# Antibody Fv variants against a DUF2325 domain-containing protein

Our target is a DUF2325 domain-containing protein from Bacillota: MSVVIVGGHDRMVARYKKICKSYKCKVKVFTQMRADFNKQIGSPDVLVLFTSTVSHKMVRCALDEVDSDRTDIVRCHTSSGTALTEILEECCCKCSKCGGKCDGESA

Here is our starting Fv, with each chain numbered sequentially: VH: QVQLVQSGAEVKKPGASVKVSCKASGYIDTSNQIHWVRQAPGQGLEWMGRITIKFGTAKYAPRLQDRVTMTRDTSTSTVYMELSSLRSEDTAVYYCARLDTKTKILYWGQGTTVTVSS VL: DVVMTQSPLSLPVTLGQPASISCKSSQSFLQFYAPNFLHWFQQRPGQSPRRLIYKVSNRDSGVPDRFSGSGSGTDFTLKISRVEAEDVGVYYCMQSVQLPRTFGQGTRLEIK

Here is the predicted structure of the unmutated complex.
């Protein structure tokens, strides 16, 4: 599963990546606008928008690049590691980290 | 080119279940979602839900959530929509739809007529 | 649920003349951070639906340039610059800002 995270705090980037790795997800994290941001988003399986910490410009750019028929778009008001964990459990219940809440399989 | 072929028409009694298949042929991208939309006679379109082929995860319209189940078989590139406890208002044409990521065209199956009558 | 309301519901048009269909949402798309997740579909008699326009203004491949879309917030419009006989059918807007996805009631376009 490929994940793009838009928003959150710079200090949380390493934690976001560690959480996604534990769910065997590939992740890109964008806490600030940067050159060619739109090209780096690609076509992820999941787009996470941490709305309390993200600029309207970044959200607009990200949403312009994705198609809701391919990408699951999740909006979240908080940007905690717990919030990301809950999002990933809902989106990838079939991963090995779901421990009996989903099908419980090991990847 | 993506082509979506649905199973044939069905006639059911109230209280029964129906399972409609949708098979993708040609180019297949399992990262795409398959959406199910139905249309009662003379009525508009109603979104029923969607399933991801790659992960098998589904989301359903809340109005149908207790009666609809979507599943997939990645080996045959086929998805299924099952609707249980059928009522006369479930009489409709049932469509599947999928995005072709190369052309950006949203392809639709030919439709499956389900008739629920006593 | 986000409710989509179309007007008119019936649209008789003379061949070669323009047509315009309005679609209004019960909630502004701006509050969902998805200002352009509004799409337009055409259903010709006896056929499956076909997407014409995605994200307000982008034509799908093979859609003639006489079709255009515009709008923001709560108000969206599909325009046909010169109606042709093949344009007969029912037109739907759809939002993808929030699940469940919802369609407008449809606008039946007919030739006078």
């Amino acid at each position: 599963m490929s994940v793009v995270i838009v928003g959150g705090h710079d200090r949380m980037v390493a934690r976001y990546k560690k959480i996604c790795k534990s769910y065997k997800c590939k992740v890109k994290v964008f806490t600030q606008m940067r050159a060619d941001f739109n090209k780096q988003i690609g076509s992820p399986d999941v787009l996470v928008l941490f709305t309390s910490t993200v600029s309207h410009k970044m959200v607009r750019c990200a949403l312009d690049e994705v198609d809701s028929d391919r990408t699951d778009i999740v909006r979240c008001h908080t940007s905690s590691g717990t919030a990301l964990t809950e999002i990933l459990e809902e989106c990838c219940c079939k991963c090995s980290k779901c421990g009996g809440k989903c099908d419980g399989e090991s990847a | 080119q993506v082509q979506l072929v649905q199973s044939g028409a069905e006639v059911k009694k109230p209280g029964a279940s129906v399972k409609v298949s949708c098979k993708a042929s040609g180019y297949i991208d399992t990262s795409n979602q398959i959406h199910w939309v139905r249309q009662a006679p003379g009525q508009g379109l109603e979104w029923m839900g969607r399933i991801t082929i790659k992960f098998g995860t589904a989301k359903y319209a809340p109005r149908l959530q207790d009666r609809v189940t979507m599943t997939r078989d990645t080996s045959t590139s086929t998805v299924y929509m099952e609707l249980s406890s059928l009522r006369s208002e479930d009489t409709a044409v049932y469509y599947c739809a999928r995005l072709d990521t190369k052309t950006k065209i949203l392809y639709w199956g030919q439709g499956t007529t389900v008739t629920v009558s006593s | 649920d986000v409710v989509m309301t179309q007007s008119p519901l019936s649209l008789p048009v003379t061949l070669g003349q323009p047509a315009s269909i309005s679609c209004k949402s019960s909630q502004s798309f701006l509050q969902f951070y998805a200002p352009n997740f509004l799409h337009w579909f055409q259903q010709r008699p006896g056929q499956s639906p076909r997407r014409l326009i995605y994200k307000v203004s982008n034509r799908d491949s093979g859609v003639p340039d006489r079709f255009s879309g515009s709008g923001s917030g709560t108000d969206f419009t599909l325009k046909i610059s010169r109606v042709e006989a093949e344009d007969v059918g029912v037109y739907y807007c759809m939002q993808s800002v929030q699940l469940p996805r919802t369609f407008g009631q449809g606008t039946r376009l007919e030739i006078k």

Every structure and outcome we discuss is a model's prediction, not an experimental measurement.

## Light-chain Tyr33His

Light-chain Tyr33His, compared with the starting design, is predicted to reduce affinity for the target. The tyrosine sits in CDR-L1, where it rests against target Thr51 and the helix residues His56 and Val59. With histidine, no reliable bound structure emerges, so we can only infer that a smaller, more polar ring covers this patch less well. The starting design remains the current lead.

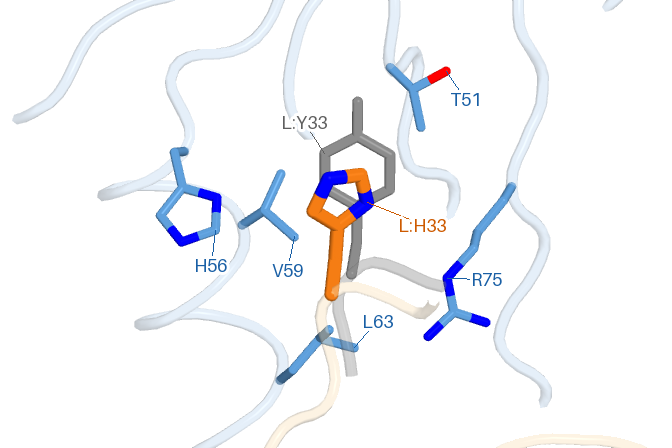
Light-chain Tyr33His beside target Thr51, His56 and Val59, with the old side chain in gray, the new one in orange and target residues in blue. These views use one predicted model apiece and draw its polar contacts as dashes; the discussion ignores those that don't recur across predictions.

## Light-chain Phe37Lys

Against the target, light-chain Phe37Lys makes for a far worse predicted binder. This CDR-L1 phenylalanine nestles against target Leu63, Ser68 and Ile73, while the lysine variant cannot be placed with confidence. Leucine and isoleucine offer nothing to offset a charge, so lysine probably makes a poor neighbour for them. We keep the phenylalanine.

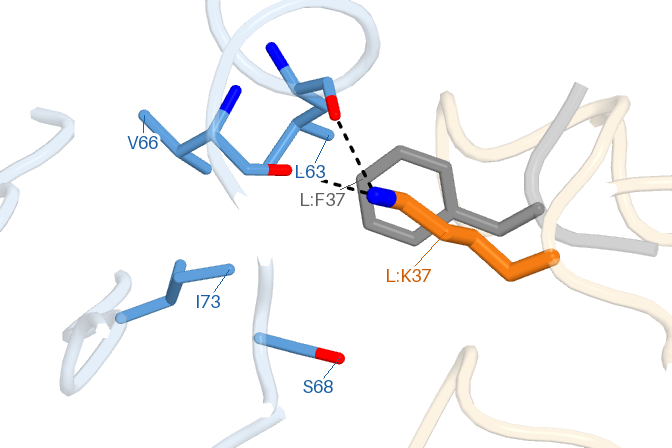
Light-chain Phe37Lys with target Leu63, Val66, Ser68 and Ile73.

## Heavy-chain Thr101Glu

With heavy-chain Thr101Glu, the antibody is expected to bind much as before. The CDR-H3 threonine only grazes target Arg70, whereas glutamate lies against it and forms a salt bridge. But look at the neighbours: heavy-chain Asp29 loses its own salt bridge to that arginine, heavy-chain Asn32 loses its hydrogen bond to it, and heavy-chain Gln33 loses a backbone hydrogen bond with target Asp69. Gains and losses seem to cancel, and threonine stays.

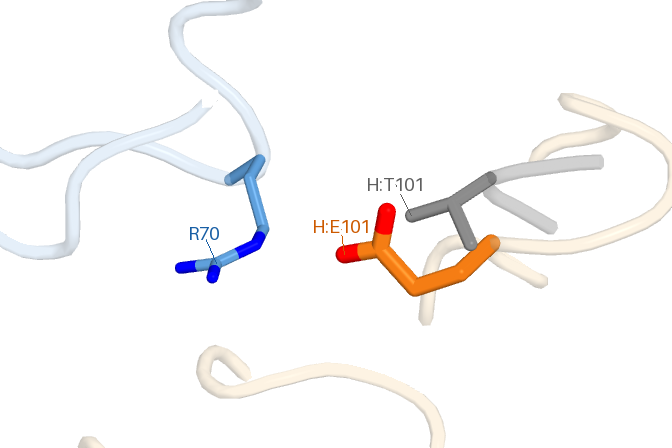
Heavy-chain Thr101Glu beside target Arg70.

## Light-chain Tyr33Arg

Light-chain Tyr33Arg, compared with the current lead, is predicted to reduce affinity sharply. We give up the ring that covers target Thr51, His56 and Val59, and we get no trustworthy picture of where arginine would go. Arginine has plenty of length, which suggests that size alone is not enough and that this partly nonpolar patch prefers a broad, uncharged ring. We keep tyrosine.

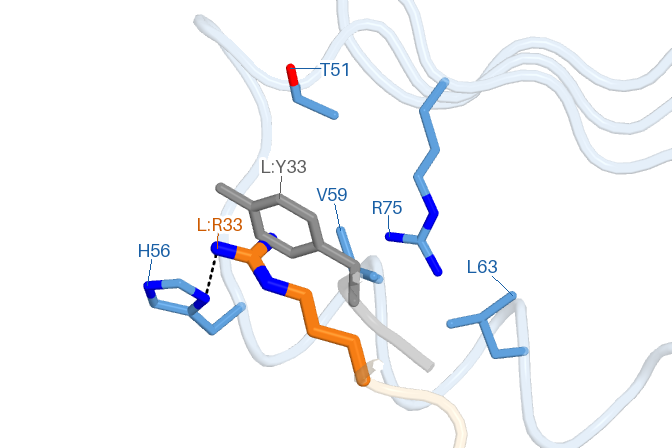
Light-chain Tyr33Arg with target Thr51, His56, Val59, Leu63 and Arg75.

## Light-chain Phe32Met

Light-chain Phe32Met makes for a better binder in the prediction. Either residue at this CDR-L1 position hydrogen-bonds to target Arg75 through its backbone. The differences lie elsewhere: light-chain Tyr33 gains a backbone hydrogen bond to the same arginine, while heavy-chain Asn32 loses its bond to target Arg70. Perhaps the flexible methionine lets the loop settle against the target strand carrying Arg75. This variant becomes the current lead.

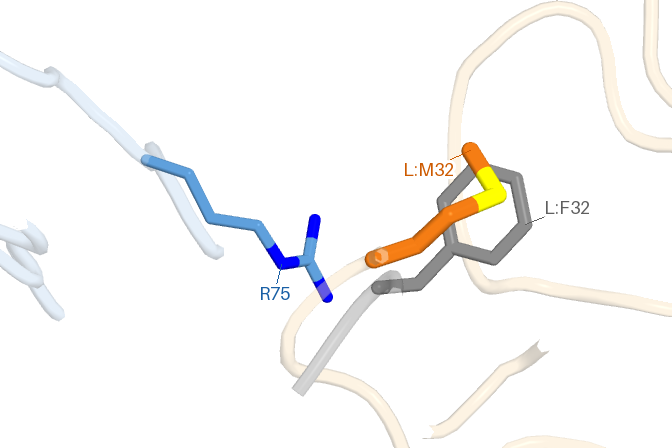
Light-chain Phe32Met next to target Arg75.

## Heavy-chain Ser31Tyr

With heavy-chain Ser31Tyr, the antibody is expected to bind less avidly. Serine, in CDR-H1, hardly reaches target Arg70. Tyrosine does press against it, but the backbone hydrogen bond between heavy-chain Gln33 and target Asp69 disappears. The added bulk may disturb the loop more than the new contact repays, so we stay with serine.

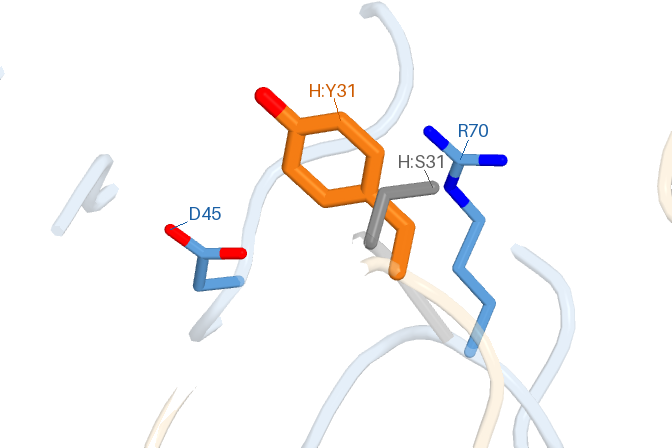
Heavy-chain Ser31Tyr with target Asp45 and Arg70.

## Light-chain Pro35Tyr

Light-chain Pro35Tyr, compared with the current lead, is predicted to enhance affinity. Proline at this CDR-L1 position touches only target Arg60. Tyrosine stretches along the target helix, contacting His56, Val59, Arg60 and Leu63, and also hydrogen-bonds to His56. A large ring with a polar tip plausibly suits this mix of greasy and polar side chains. We carry it forward alongside light-chain Met32.

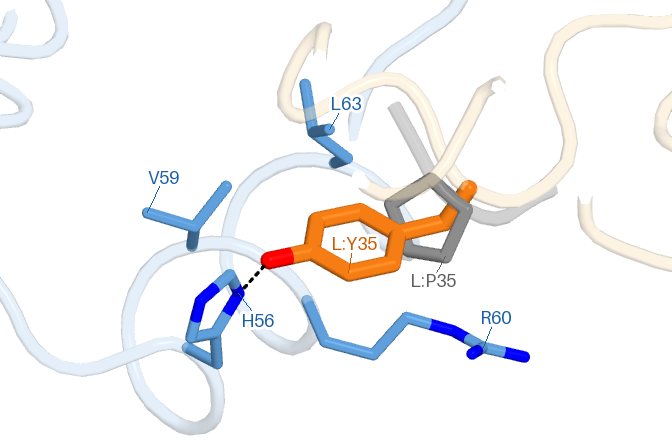
Light-chain Pro35Tyr with target His56, Val59, Arg60 and Leu63.

## Heavy-chain Leu99Ile/light-chain Tyr35Val

Heavy-chain Leu99Ile/light-chain Tyr35Val makes for a much worse predicted binder. In CDR-H3, leucine contacts target Asp67 and Asp69, while isoleucine reaches only Asp69. In CDR-L1, valine retains only target Arg60 from the tyrosine's footprint.

The antibody also shifts on the target. Light-chain Tyr33 trades its backbone hydrogen bond to target Arg75 for a hydrogen bond to target His56, and light-chain Lys55 lets go of the backbone of target Leu63. Lost helix coverage is a likely contributor, but we cannot separate the two changes, and we keep neither.

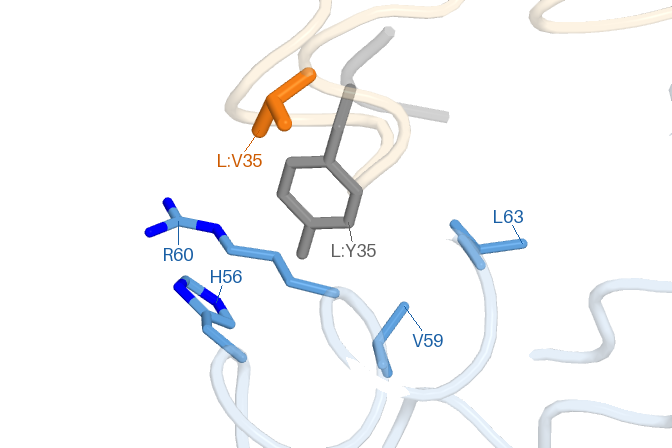
Light-chain Tyr35Val with target His56, Val59, Arg60 and Leu63.

## Light-chain Val97Asn

With light-chain Val97Asn, the prediction is less avid binding. This CDR-L3 valine hydrogen-bonds to target Arg75 through its backbone. Asparagine also bonds to that arginine, and light-chain Tyr35 even gains contact with target Asp64. The contacts don't explain the decline, though stripping water from a polar amide may carry a cost. Valine stays.

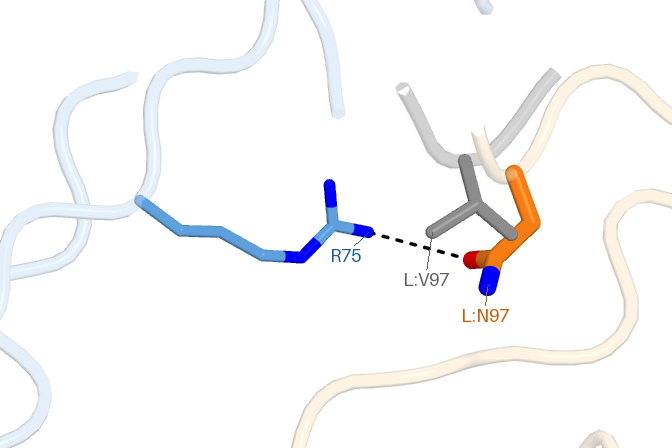
Light-chain Val97Asn beside target Arg75.

## Light-chain Tyr33Glu

Light-chain Tyr33Glu, compared with the current lead, is predicted to lower affinity. Glutamate preserves the backbone hydrogen bond to target Arg75 and the contact with target Thr51, but loses the target helix residues His56 and Val59. Taken with histidine and arginine, this suggests that the tyrosine's value lies in the surface its ring covers. The current lead is unchanged.

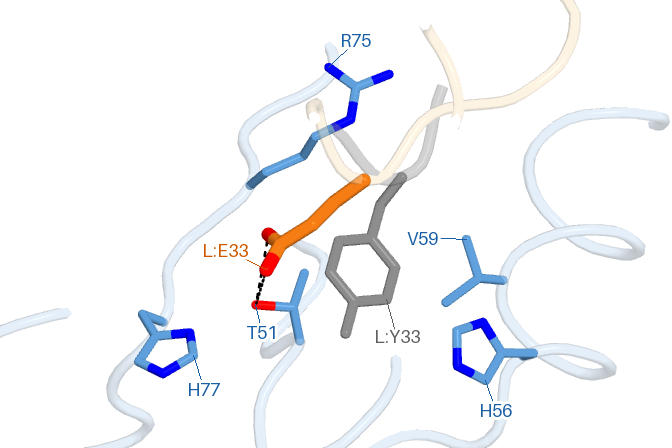
Light-chain Tyr33Glu with target Thr51, His56, Val59, Arg75 and His77.

## Light-chain Arg101Ser

Against the target, light-chain Arg101Ser makes for a worse binder, as modelled. The CDR-L3 arginine hydrogen-bonds to both the backbone and side chain of target Ser68 and forms a salt bridge with target Asp69. Serine, presumably too short, makes no lasting contact. The antibody repositions, and light-chain Ser96 loses its bond to target Ser68 too. A new salt bridge from heavy-chain Lys54 to target Asp45 apparently cannot compensate, so we keep arginine.

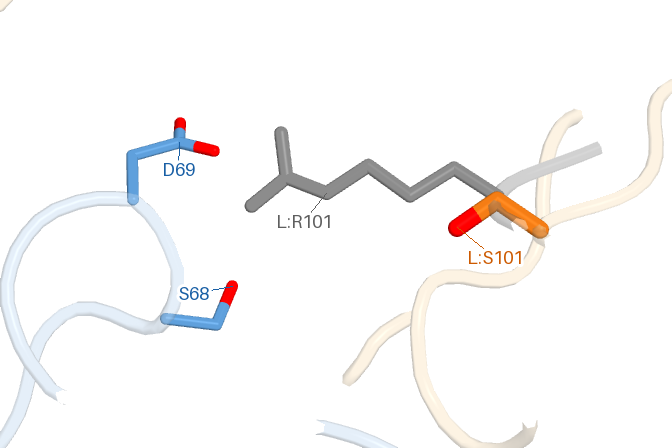
Light-chain Arg101Ser with target Ser68 and Asp69.

## Light-chain Ala34Gly

With light-chain Ala34Gly, the antibody is expected to bind more avidly. Alanine brushes target Leu63 and Arg75, and glycine brushes only Arg75, so the contacts offer no clear reason. But notice where we are in CDR-L1, right between Tyr33 and Tyr35. Glycine allows backbone angles that alanine disfavours, which might help both rings sit comfortably. The change joins the current lead.

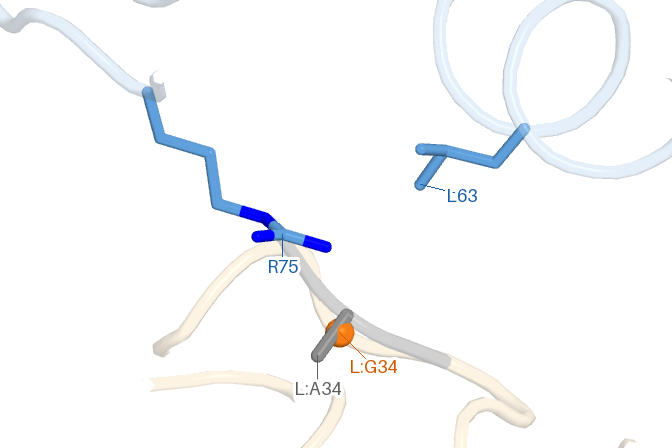
Light-chain Ala34Gly near target Leu63 and Arg75.

## Light-chain Leu30Ile/Asp60Leu

Light-chain Leu30Ile/Asp60Leu, compared with the current lead, is predicted to enhance affinity. At position 30 in CDR-L1, leucine leans on target His56, while isoleucine only skims it. At position 60 in CDR-L2, neither aspartate nor leucine has a persistent target contact. Nothing in these contacts accounts for the gain, and we cannot credit either change alone. Both go forward.

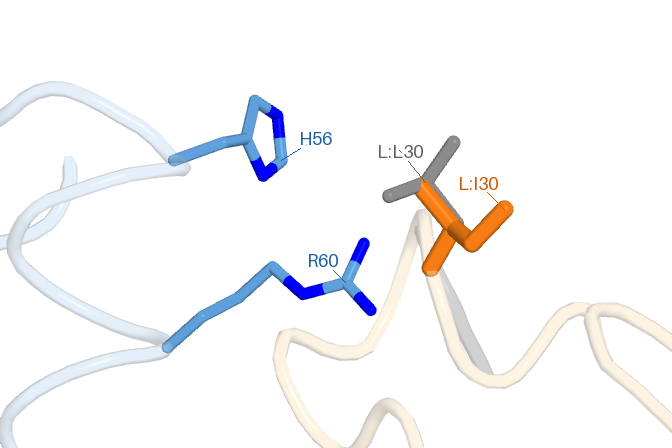
Light-chain Leu30Ile with target His56 and Arg60.

## Heavy-chain Asp29Ser/light-chain Tyr35Ala

Heavy-chain Asp29Ser/light-chain Tyr35Ala makes for a worse predicted binder. Serine in CDR-H1 gives up the salt bridge to target Arg70. Alanine in CDR-L1 still touches target Leu63, but no longer reaches His56, Val59 or Arg60 on that helix. Meanwhile, heavy-chain Ser31 gains a hydrogen bond to the backbone of target Asp69, and heavy-chain Lys104 ends up near target Arg70, positive beside positive. Either change could be responsible, and we leave both behind.

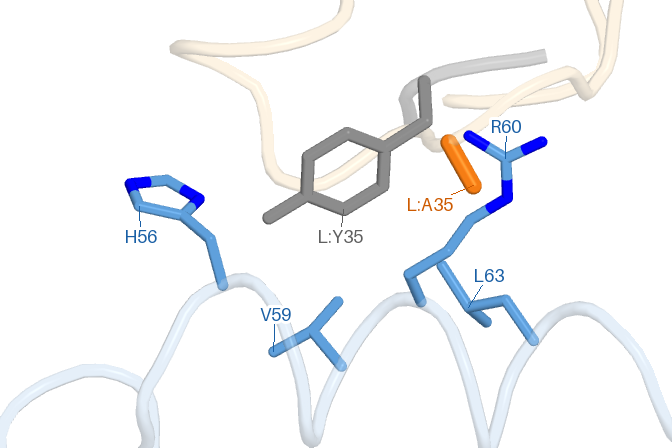
Light-chain Tyr35Ala with target His56, Val59, Arg60 and Leu63.

## Heavy-chain Arg50Gly

With heavy-chain Arg50Gly, the antibody is expected to bind about as avidly as before. Removing this CDR-H2 side chain removes a salt bridge to target Asp72, and heavy-chain Gln33 loses its hydrogen bond there as well. However, heavy-chain Lys59 now pairs with that aspartate, and heavy-chain His35 gains a hydrogen bond to target Asp69. The neighbours appear to cover the loss. We retain arginine.

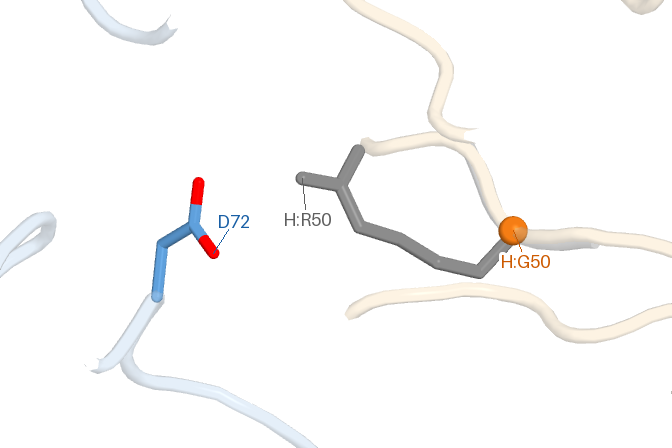
Heavy-chain Arg50Gly beside target Asp72.

## Light-chain Ile30Arg

Light-chain Ile30Arg, compared with the current lead, is predicted to roughly preserve affinity. Arginine rests against target His56, which isoleucine scarcely meets. Leucine made that contact too, so closer packing from this position seems to add little. Isoleucine stays.

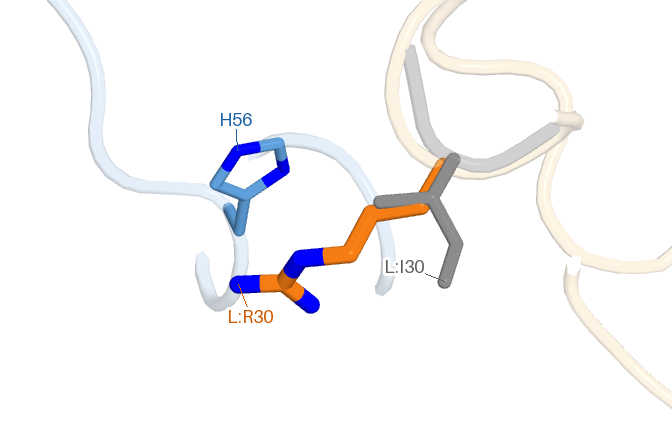
Light-chain Ile30Arg next to target His56.

## The resulting design and what the predictions favor

Our best design overall carries light-chain Leu30Ile/Phe32Met/Ala34Gly/Pro35Tyr/Asp60Leu. It is predicted to bind far better than the start, with a confidently modelled interface.

Here is its sequence: VH: QVQLVQSGAEVKKPGASVKVSCKASGYIDTSNQIHWVRQAPGQGLEWMGRITIKFGTAKYAPRLQDRVTMTRDTSTSTVYMELSSLRSEDTAVYYCARLDTKTKILYWGQGTTVTVSS VL: DVVMTQSPLSLPVTLGQPASISCKSSQSFIQMYGYNFLHWFQQRPGQSPRRLIYKVSNRLSGVPDRFSGSGSGTDFTLKISRVEAEDVGVYYCMQSVQLPRTFGQGTRLEIK

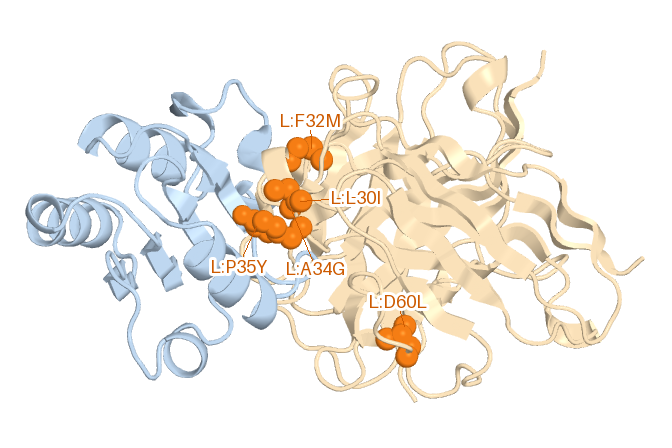
The whole final complex, with the target in pale blue, the antibody in pale orange and side chains that differ from the start as orange spheres.

So what does this target want? Around its helix from His56 to Leu63, the predictions favor large, uncharged aromatic rings: light-chain Tyr33, Tyr35 and Phe37. Beside those, they favor methionine at light-chain 32 and glycine at 34, with the backbones of light-chain Met32, Tyr33 and Val97 bonding to target Arg75. Light-chain Ile30 and Leu60 are supported only as a pair.

Along the target's stretch from Asp67 to Asp72, the predictions favor hydrogen bonds and complementary charge, most clearly the long, positive light-chain Arg101 at target Ser68 and Asp69. Heavy-chain Asp29 and Arg50 pair with target Arg70 and Asp72 respectively, although Arg50 appears dispensable.

The predictions steer us away from charge at light-chain 33 or 37, histidine at 33, small side chains at 35 or 101, and asparagine at 97. They also caution against adding contacts to target Arg70 at the expense of existing bonds, a trade that brings no gain with heavy-chain Glu101 and a loss with heavy-chain Tyr31.